# Fitting an antibody to the surface of an XRE family regulator

The surface this antibody covers is built from helices and their connecting loops, with a nonpolar patch of phenylalanine, valine and leucine flanked by charged and polar side chains. It belongs to an XRE family transcriptional regulator from Burkholderiales. All structures and outcomes here come from computation, not from binding measurements.

Target sequence: MAKRASYRDHHRMQRVSGKRDDAGHLAAIGATVRARRLEFGVSQEALALLTGIDRSHMGRIERGQRNLTILNLIRIADALNISPSKLLKSSGL

Starting antibody Fv: VH: EVQLVESGGGLVQPGGSLRLSCAASGFNFDLDDMNWVRQAPGKGLEWVSWIDNDGSKTYYADSVKGRFTISRDNAKNSLSLQMNSLRDEDTAVYYCAREMTVARIRGLNVWGQGTTVTVSS VL: DIQMTQSPSSVSASVGDRVTITCRASQGISKNLAWYQQKPGKAPKFLIYAAAILLSGVPSRFSGSGSGTDFTLTISSLQPEDFATYYCLQGKEFPYTFGGGTKVEIK

Backbone model:
Amino acid sequence: MAKRASYRDHHRMQRVSGKRDDAGHLAAIGATVRARRLEFGVSQEALALLTGIDRSHMGRIERGQRNLTILNLIRIADALNISPSKLLKSSGL
Amino acid sequence: EVQLVESGGGLVQPGGSLRLSCAASGFNFDLDDMNWVRQAPGKGLEWVSWIDNDGSKTYYADSVKGRFTISRDNAKNSLSLQMNSLRDEDTAVYYCAREMTVARIRGLNVWGQGTTVTVSS
Amino acid sequence: DIQMTQSPSSVSASVGDRVTITCRASQGISKNLAWYQQKPGKAPKFLIYAAAILLSGVPSRFSGSGSGTDFTLTISSLQPEDFATYYCLQGKEFPYTFGGGTKVEIK
């Protein structure tokens, strides 16, 4: 465990995958998206259709299992009529 | 639970004034645009007014322009409708309604129970 | 202003019947059409969003269709609790406008 935590590949410019969400940021963002969607009474499938985000990706985003792009965050925030900054703030960021 | 509760209705003479209030709870009020909708006895629904989430923009139906003023206090989670120069045709049940906006498409997803305004001599 | 013409103004039907209600917009509104159910003495209940999306808790016998100017609400098998007045609403532009309503009466 300690060897894995200290082991890094220095030649890669690294993006954090969904599996490396150590502080739970993706989970918190996903929970905020889910809560706002449920407040409106709209299904995951309907939100995916309205945002143009793939249905399986939407489910993973809500569960914190996908490292969404900034552009997808903006698209989701716009679709849910909330600013990206307010969405992030509601997620503890 | 999401709730909207109207108050302030009553009996008033033509030319009089009333102020309606709508108390919001169970949601983040300052995120959502708000509406007033009315329904005269035995008649259909009529949209009255809209206010955006921060109160910077308003719109009114022509039938009430210049007489009614919509406002909100986001610190108190309250929506108001000041009604002046009331006429017999303003007699109605007045509903406040939360606007749902998803992908730029709008709908009124939560309604209060309504408060009755009767304008009569 | 966008005018919403709703028809019929009333319909009398039996339990189990298919009921169809239409709204026509005076100009194109894409999918900016909502449907509401209202029972006497009660606030309207939101049924259908964006012409065709059922809200949570709405029975699957309700469906909506249409885009542009012509829209339809269908109740596939009318139930006693569906006795109500139904309204469409366009939210494309101000002023928001409702259709005139359709009263559904159970025989």
């Amino acid at each position: 465990m300690a060897k894995r935590a200290s082991y890094r590949d220095h030649h890669r410019m690294q993006r954090v995958s969904g599996k490396r969400d150590d502080a739970g940021h993706l989970a918190a963002i996903g929970a905020t998206v889910r809560a706002r969607r449920l407040e409106f009474g709209v299904s995951q499938e309907a939100l995916a259709l309205l945002t143009g985000i793939d249905r399986s990706h939407m489910g993973r985003i809500e569960r914190g299992q996908r490292n969404l792009t900034i552009l997808n965050l903006i698209r989701i925030a716009d679709a849910l009529n909330i600013s990206p900054s307010k969405l992030l703030k509601s997620s503890g960021l | 639970e999401v709730q909207l509760v109207e108050s302030g209705g009553g009996l008033v003479q033509p030319g009089g004034s009333l102020r309606l209030s709508c108390a919001a709870s169970g949601f983040n009020f300052d995120l959502d645009d708000m509406n007033w909708v009315r329904q005269a006895p035995g008649k259909g629904l009529e949209w009255v007014s809209w206010i955006d989430n921060d109160g910077s923009k308003t719109y009114y139906a022509d039938s009430v322009k210049g007489r009614f003023t919509i406002s909100r206090d986001n610190a108190k989670n309250s929506l108001s409708l000041q009604m002046n120069s009331l006429r017999d045709e303003d007699t109605a049940v007045y509903y406040c309604a939360r606007e749902m906006t998803v992908a730029r498409i709008r709908g009124l997803n939560v309604w209060g129970q309504g408060t009755t305004v009767t304008v009569s001599s | 202003d966008i005018q919403m013409t709703q028809s019929p103004s009333s319909v009398s039907a039996s339990v189990g019947d298919r009921v169809t209600i239409t709204c026509r917009a005076s100009q194109g509104i894409s999918k900016n059409l909502a449907w509401y159910q209202q029972k006497p003495g009660k606030a309207p209940k939101f049924l259908i969003y964006a012409a065709a999306i059922l809200l949570s808790g709405v029975p699957s016998r309700f469906s909506g269709s249409g885009s542009g100017t012509d829209f339809t609400l269908t109740i596939s098998s009318l139930q006693p609790e569906d006795f109500a007045t139904y309204y469409c609403l366009q939210g494309k532009e101000f002023p928001y406008t409702f259709g005139g309503g359709t009263k559904v009466e159970i025989k």

Antibody residues carry the prefix HC (heavy chain) or LC (light chain), and unprefixed residues belong to the target. Numbering runs sequentially along each chain, not by an antibody scheme. Each trial mutates the template, meaning the best design so far.

## CDR-H3 and its neighbours

Trial 1 makes the mutation HC V102I in CDR-H3, where the valine rests against F40. Predicted affinity increases, and this design becomes the template. Isoleucine keeps F40 and also reaches V42, L47 and L50, while LC Y49 settles against L50. The extra carbon probably helps fill the nonpolar patch while preserving valine's branched shape.

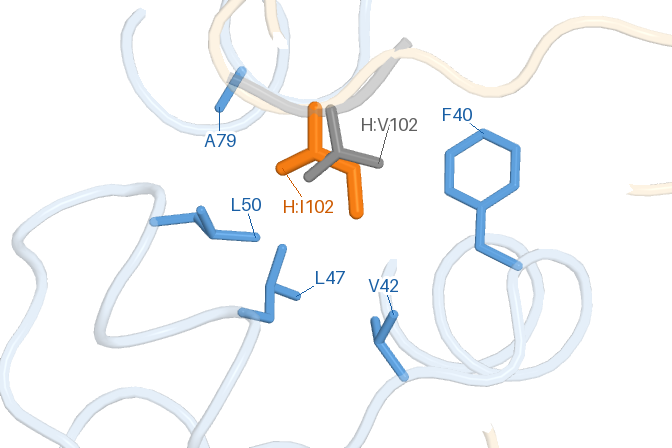
HC V102I beside F40, V42, L47 and L50, with the old side chain gray, the new one orange and target residues blue. Throughout, dashed lines are the polar contacts of just the one model drawn; some don't hold up in repeat predictions, and the text doesn't count them.

Trial 2 combines HC R98K, HC T101I and LC L55Q. In CDR-H3, the arginine forms a salt bridge with E39 and hydrogen-bonds to its backbone, and the threonine lies against N81. In CDR-L2, the leucine grazes F40, G41 and V42. The design scores below the template. Lysine keeps the salt bridge but loses the hydrogen bond, isoleucine stays on N81, and glutamine bonds to the F40 backbone. Other hydrogen bonds appear, but packing on A46, L47 and L50 thins, which may outweigh them.

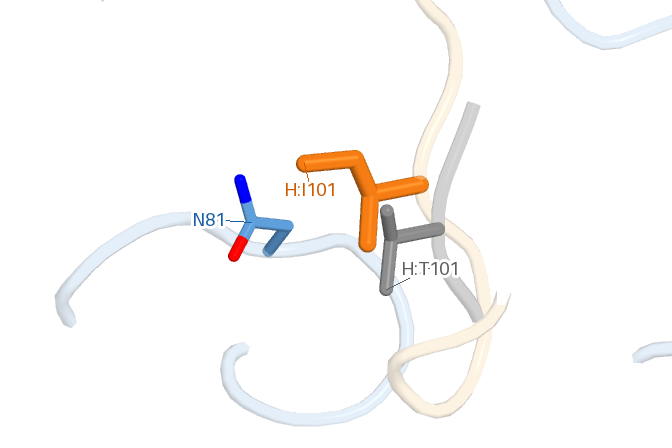
HC T101I next to target N81.

Trial 3 joins HC T101I and LC L55Q with HC G107S, at a CDR-H3 glycine that has no lasting contact with the target. The ranking is essentially unchanged, so the template stays. Serine also makes no stable contact, and the other new side chains behave as in trial 2. HC I102 trades F40 and L47 for L80, and HC L31 leaves I82, so gains and losses may cancel.

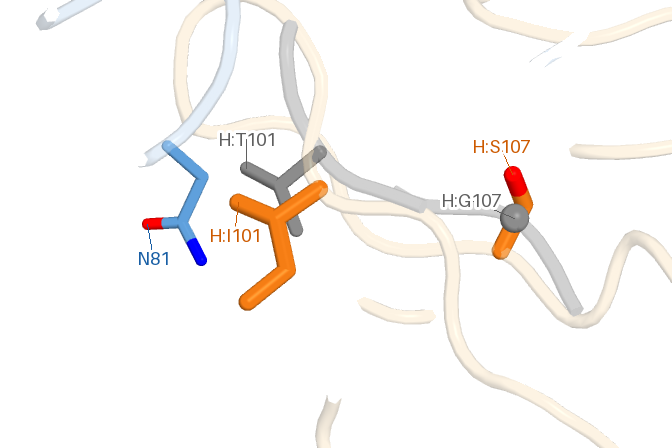
HC T101I and HC G107S, shown with target N81.

Trial 4 pairs HC T101I with HC N28D, at a CDR-H1 asparagine that only brushes E39. The pair is predicted to impair binding. Aspartate approaches K86 without forming a salt bridge, isoleucine remains on N81, and LC S56 gains a hydrogen bond to the G41 backbone. These contacts do not explain the decline.

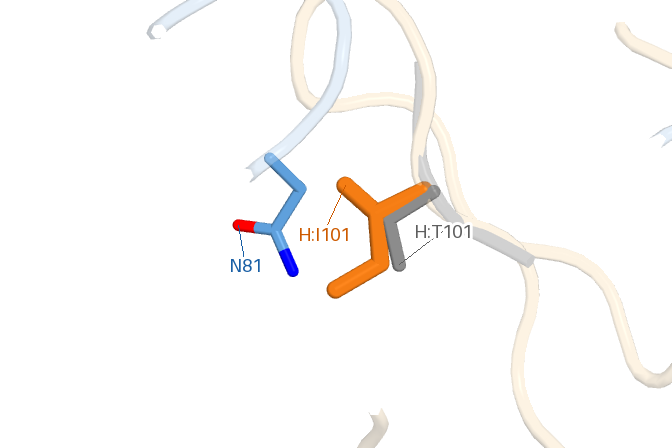
The HC T101I mutation beside target N81.

## CDR-L2 and the surface around F40

Trial 5 tests LC L55Q alone, replacing the leucine that skims F40, G41 and V42. It ranks lower than the template. Glutamine hydrogen-bonds to the F40 backbone, while HC R98 loses its packing against E39. A polar group must shed water to bond at an interface, so the new bond may bring too little to offset that loss.

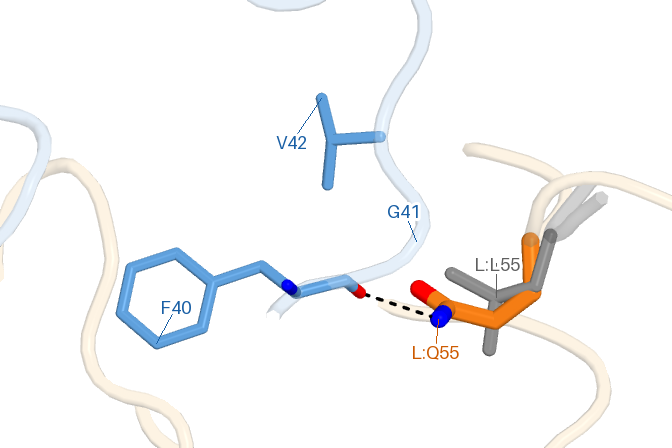
LC L55Q beside target F40, G41 and V42.

Trial 6 takes HC T101I and LC L55Q together, changing the threonine on N81 and the leucine near G41. Predicted affinity decreases. The N81 contact persists and the bond to F40 forms, but HC I102 loses L47, LC Y49 loses L50, and HC R98 comes near the similarly positive R36. Looser packing and charge repulsion are both plausible causes.

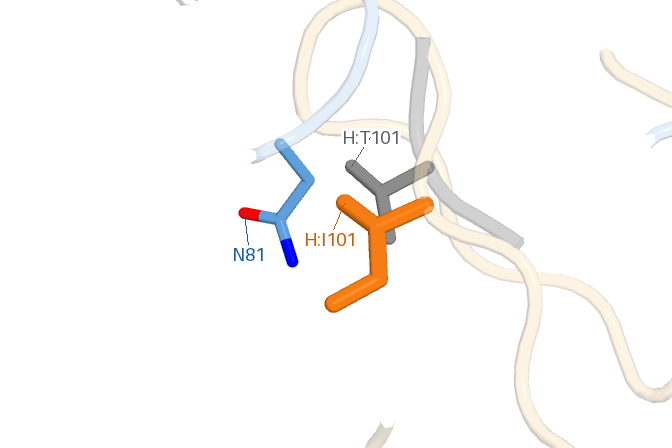
Target N81 with the HC T101I mutation.

Trial 7 enlarges side chains through HC D33Y, HC M100F and HC A103V. The CDR-H1 aspartate hardly reaches N81, the methionine lies on F40, and the alanine shares a backbone hydrogen bond with A79. By the model, this design is less likely to bind. Tyrosine meets N81, phenylalanine adds R36, and valine presses on L50 and A79. However, HC R98 loses its bond to the E39 backbone and nears R36, suggesting that the added bulk disturbs neighbouring polar contacts.

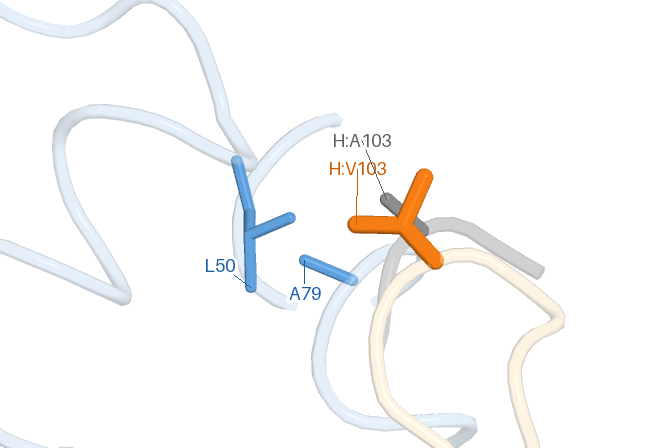
HC A103V beside target L50 and A79.

Trial 8 shrinks side chains through LC Y49A and LC L55S. The framework tyrosine leans on L50, and the leucine sits loosely by F40, G41 and V42. The result scores below the template. Alanine now contacts F40, which serine just grazes. HC M100 gains R36 and E39, but HC I102 loses L47 and L50, and HC R98 nears R36. The larger light-chain residues may help hold CDR-H3 over the patch.

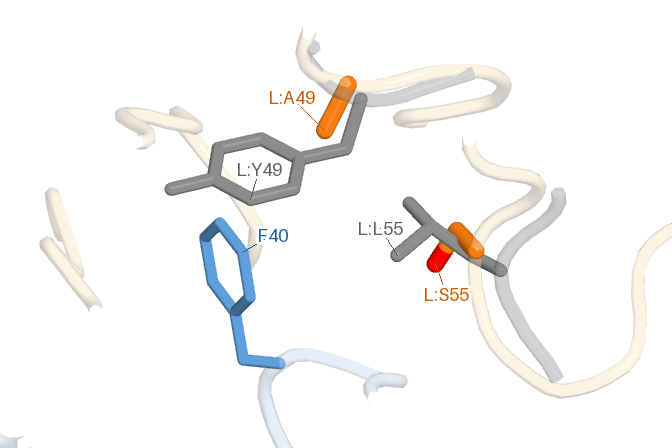
LC L55S and LC Y49A near target F40, with the old binder laid onto the new pose.

Trial 9 introduces HC L31G, HC M100L and HC I102V. The CDR-H1 leucine touches R36, I82 and K86, the methionine covers F40, and the isoleucine spans F40, V42, L47 and L50. This design ranks far lower, and the model cannot place it reliably on the target. Reversing trial 1 probably contributes, as may the empty space and flexibility that glycine brings, but the effects cannot be separated.

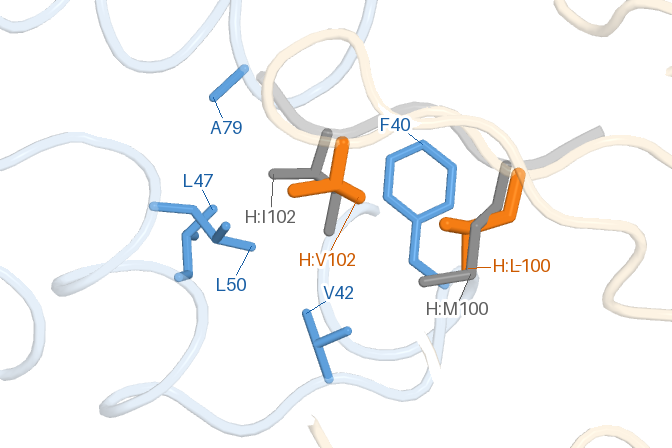
HC I102V and HC M100L, shown with target F40, V42, L47 and L50.

## The polar flanks and the backbone at A79

Trial 10, still built on the trial 1 template, makes HC D33Q and HC R98K. The aspartate is at the edge of contact with N81, and the arginine engages both the side chain and backbone of E39. The pair is predicted to improve binding, and both mutations enter the template. Glutamine hydrogen-bonds to N81, while lysine retains only the salt bridge. Glutamine's longer reach is a plausible reason for the gain, although neither mutation is tested alone.

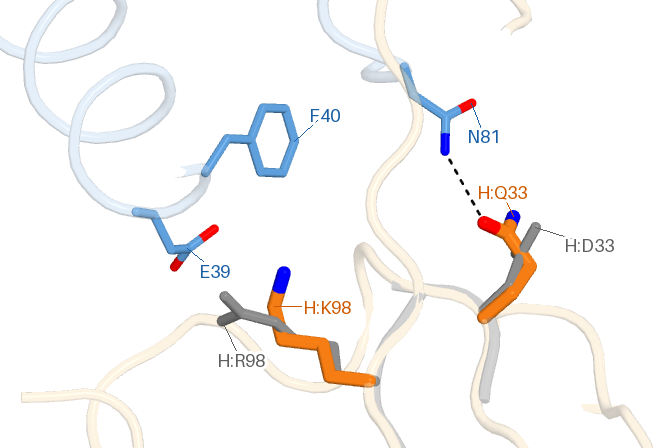
HC R98K and HC D33Q with target E39, F40 and N81.

Trial 11 applies LC L55Q to this template, in which the leucine rests on G41. Predicted affinity holds about level, and leucine is retained. Glutamine exchanges that packing for a hydrogen bond to the F40 backbone, apparently an even trade. Comparison with trial 5 suggests that its effect depends on the heavy chain beside it.

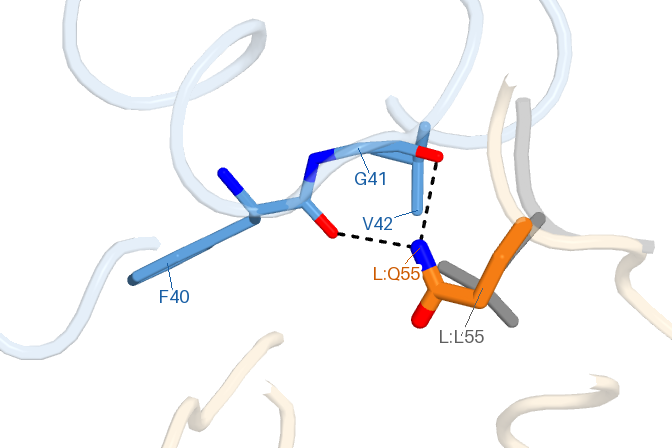
LC L55Q alongside target F40, G41 and V42.

Trial 12 brings in rings with HC D32Y, HC A103W and LC L55H. The aspartate forms a salt bridge with R36, though it lies near the negative E39. The alanine touches L50 and bonds to the A79 backbone, and the leucine contacts G41. Predicted affinity decreases sharply, leaving no dependable pose from which to read contacts. Losing the salt bridge or forcing tryptophan against the target's backbone could each be responsible.

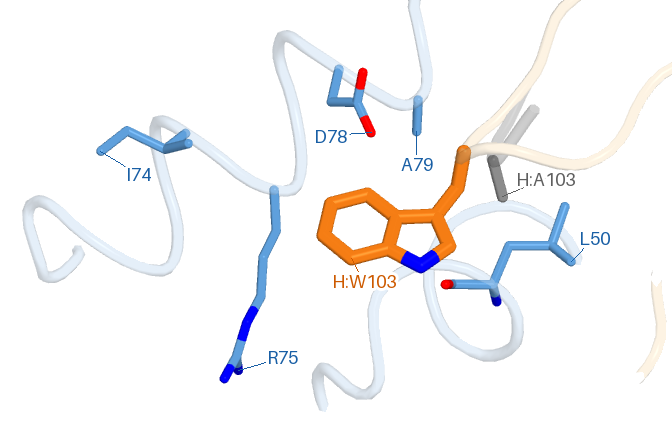
HC A103W among target L50, I74, R75, D78 and A79.

Trial 13 combines HC N28D, HC G107S and LC I53L. The asparagine lightly touches E39 and S90, the glycine has no regular partner, and the CDR-L2 isoleucine sits on L50. The design scores above the template and replaces it. Unlike in trial 4, aspartate forms a salt bridge with K86, while neither serine nor leucine holds a consistent contact. HC R104 regains the salt bridge to D78 seen in the starting design, and HC M100 and LC Y49 reach V42. Better charge pairing may explain the gain, but the credit belongs to the set.

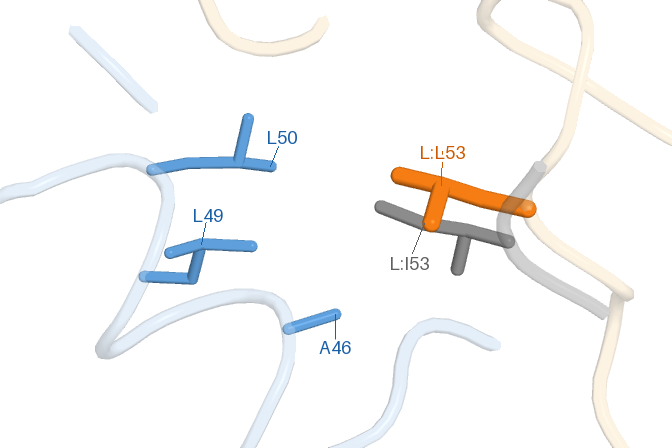
LC I53L near target A46, L49 and L50.

Trial 14 changes CDR-H3 with HC A103T and HC N109Y. The alanine lies against L50 with its backbone bonded to A79, and the asparagine skims E39 and F40. The model finds this design far less likely to bind and gives it no trustworthy placement. Threonine may crowd the close approach to A79, or tyrosine may disturb the base of the loop.

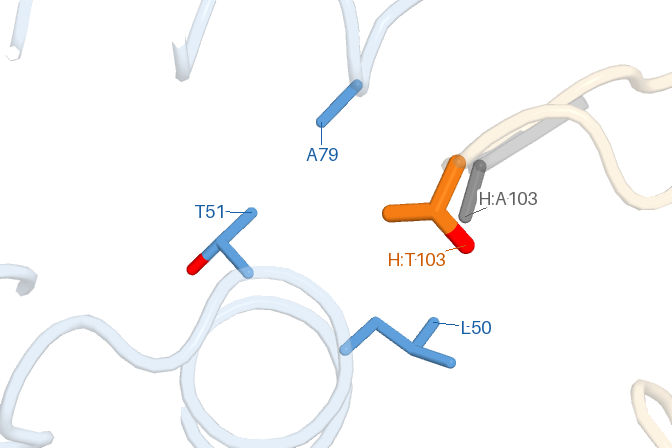
HC A103T with target L50, T51 and A79.

Trial 15 puts HC T101I and LC L55Q on the trial 13 template, where threonine contacts N81 and leucine contacts G41. The design ranks higher, and both mutations are kept. Isoleucine stays on N81, and glutamine bonds to the F40 backbone while still resting on G41, although LC S56 loses a hydrogen bond to G41. The same pair ranks lower in trial 6, so the intervening mutations probably change how it fits. The contacts alone do not settle why.

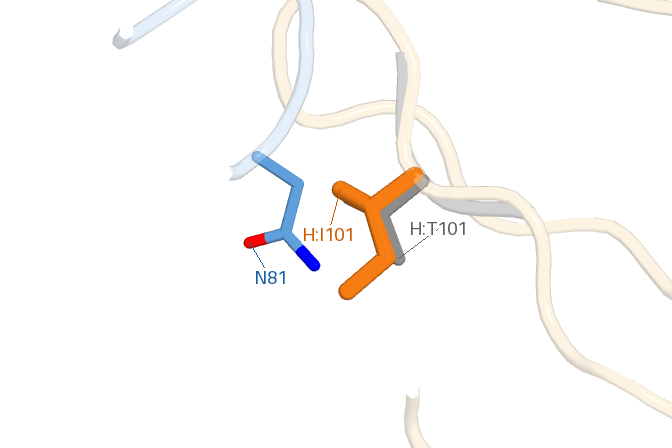
HC T101I against target N81.

## The whole interface

The best design overall comes from trial 15 and ranks far above the start, with a confidently predicted interface. It carries HC N28D, HC D33Q, HC R98K, HC T101I, HC V102I, HC G107S, LC I53L and LC L55Q.

Final sequence: VH: EVQLVESGGGLVQPGGSLRLSCAASGFDFDLDQMNWVRQAPGKGLEWVSWIDNDGSKTYYADSVKGRFTISRDNAKNSLSLQMNSLRDEDTAVYYCAKEMIIARIRSLNVWGQGTTVTVSS VL: DIQMTQSPSSVSASVGDRVTITCRASQGISKNLAWYQQKPGKAPKFLIYAAALLQSGVPSRFSGSGSGTDFTLTISSLQPEDFATYYCLQGKEFPYTFGGGTKVEIK

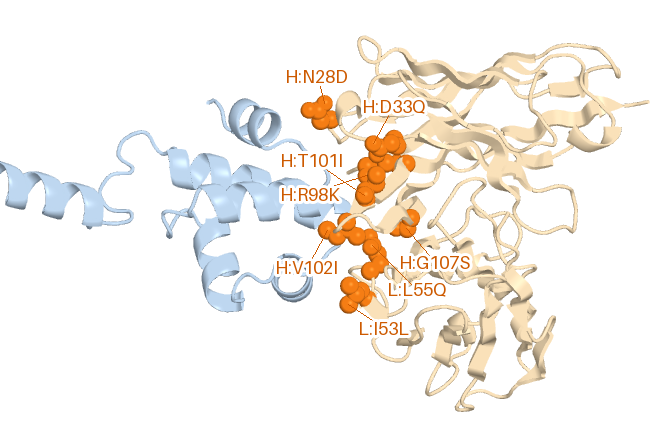
The final complex, with the target pale blue, the binder pale orange and side chains that differ from the start as orange spheres.

The predictions favor a nonpolar centre, with HC M100 and HC I102 covering F40 and V42, and LC Y49 alongside. HC I102, which also reaches L50, has the clearest support because its mutation is tested alone. Next to it, they favor the small HC A103, whose backbone bonds to A79.

Around that centre, they favor complementary charges: HC D28 and HC D30 for K86, HC D32 for R36, HC K98 for E39 and HC R104 for D78. HC L31 supplies nonpolar packing against R36, I82 and K86, and HC Q33 offers an amide to N81. LC Q55 and LC S56 bond to the backbone at F40 and G41, though the glutamine accompanies a predicted gain only with HC I101 on the trial 13 template.

The predictions disfavor combinations that enlarge HC A103, strip away HC L31 or LC Y49, or remove the charge of HC D32, although none of these changes is isolated. They tend to favor new polar contacts where the packing on the central patch survives.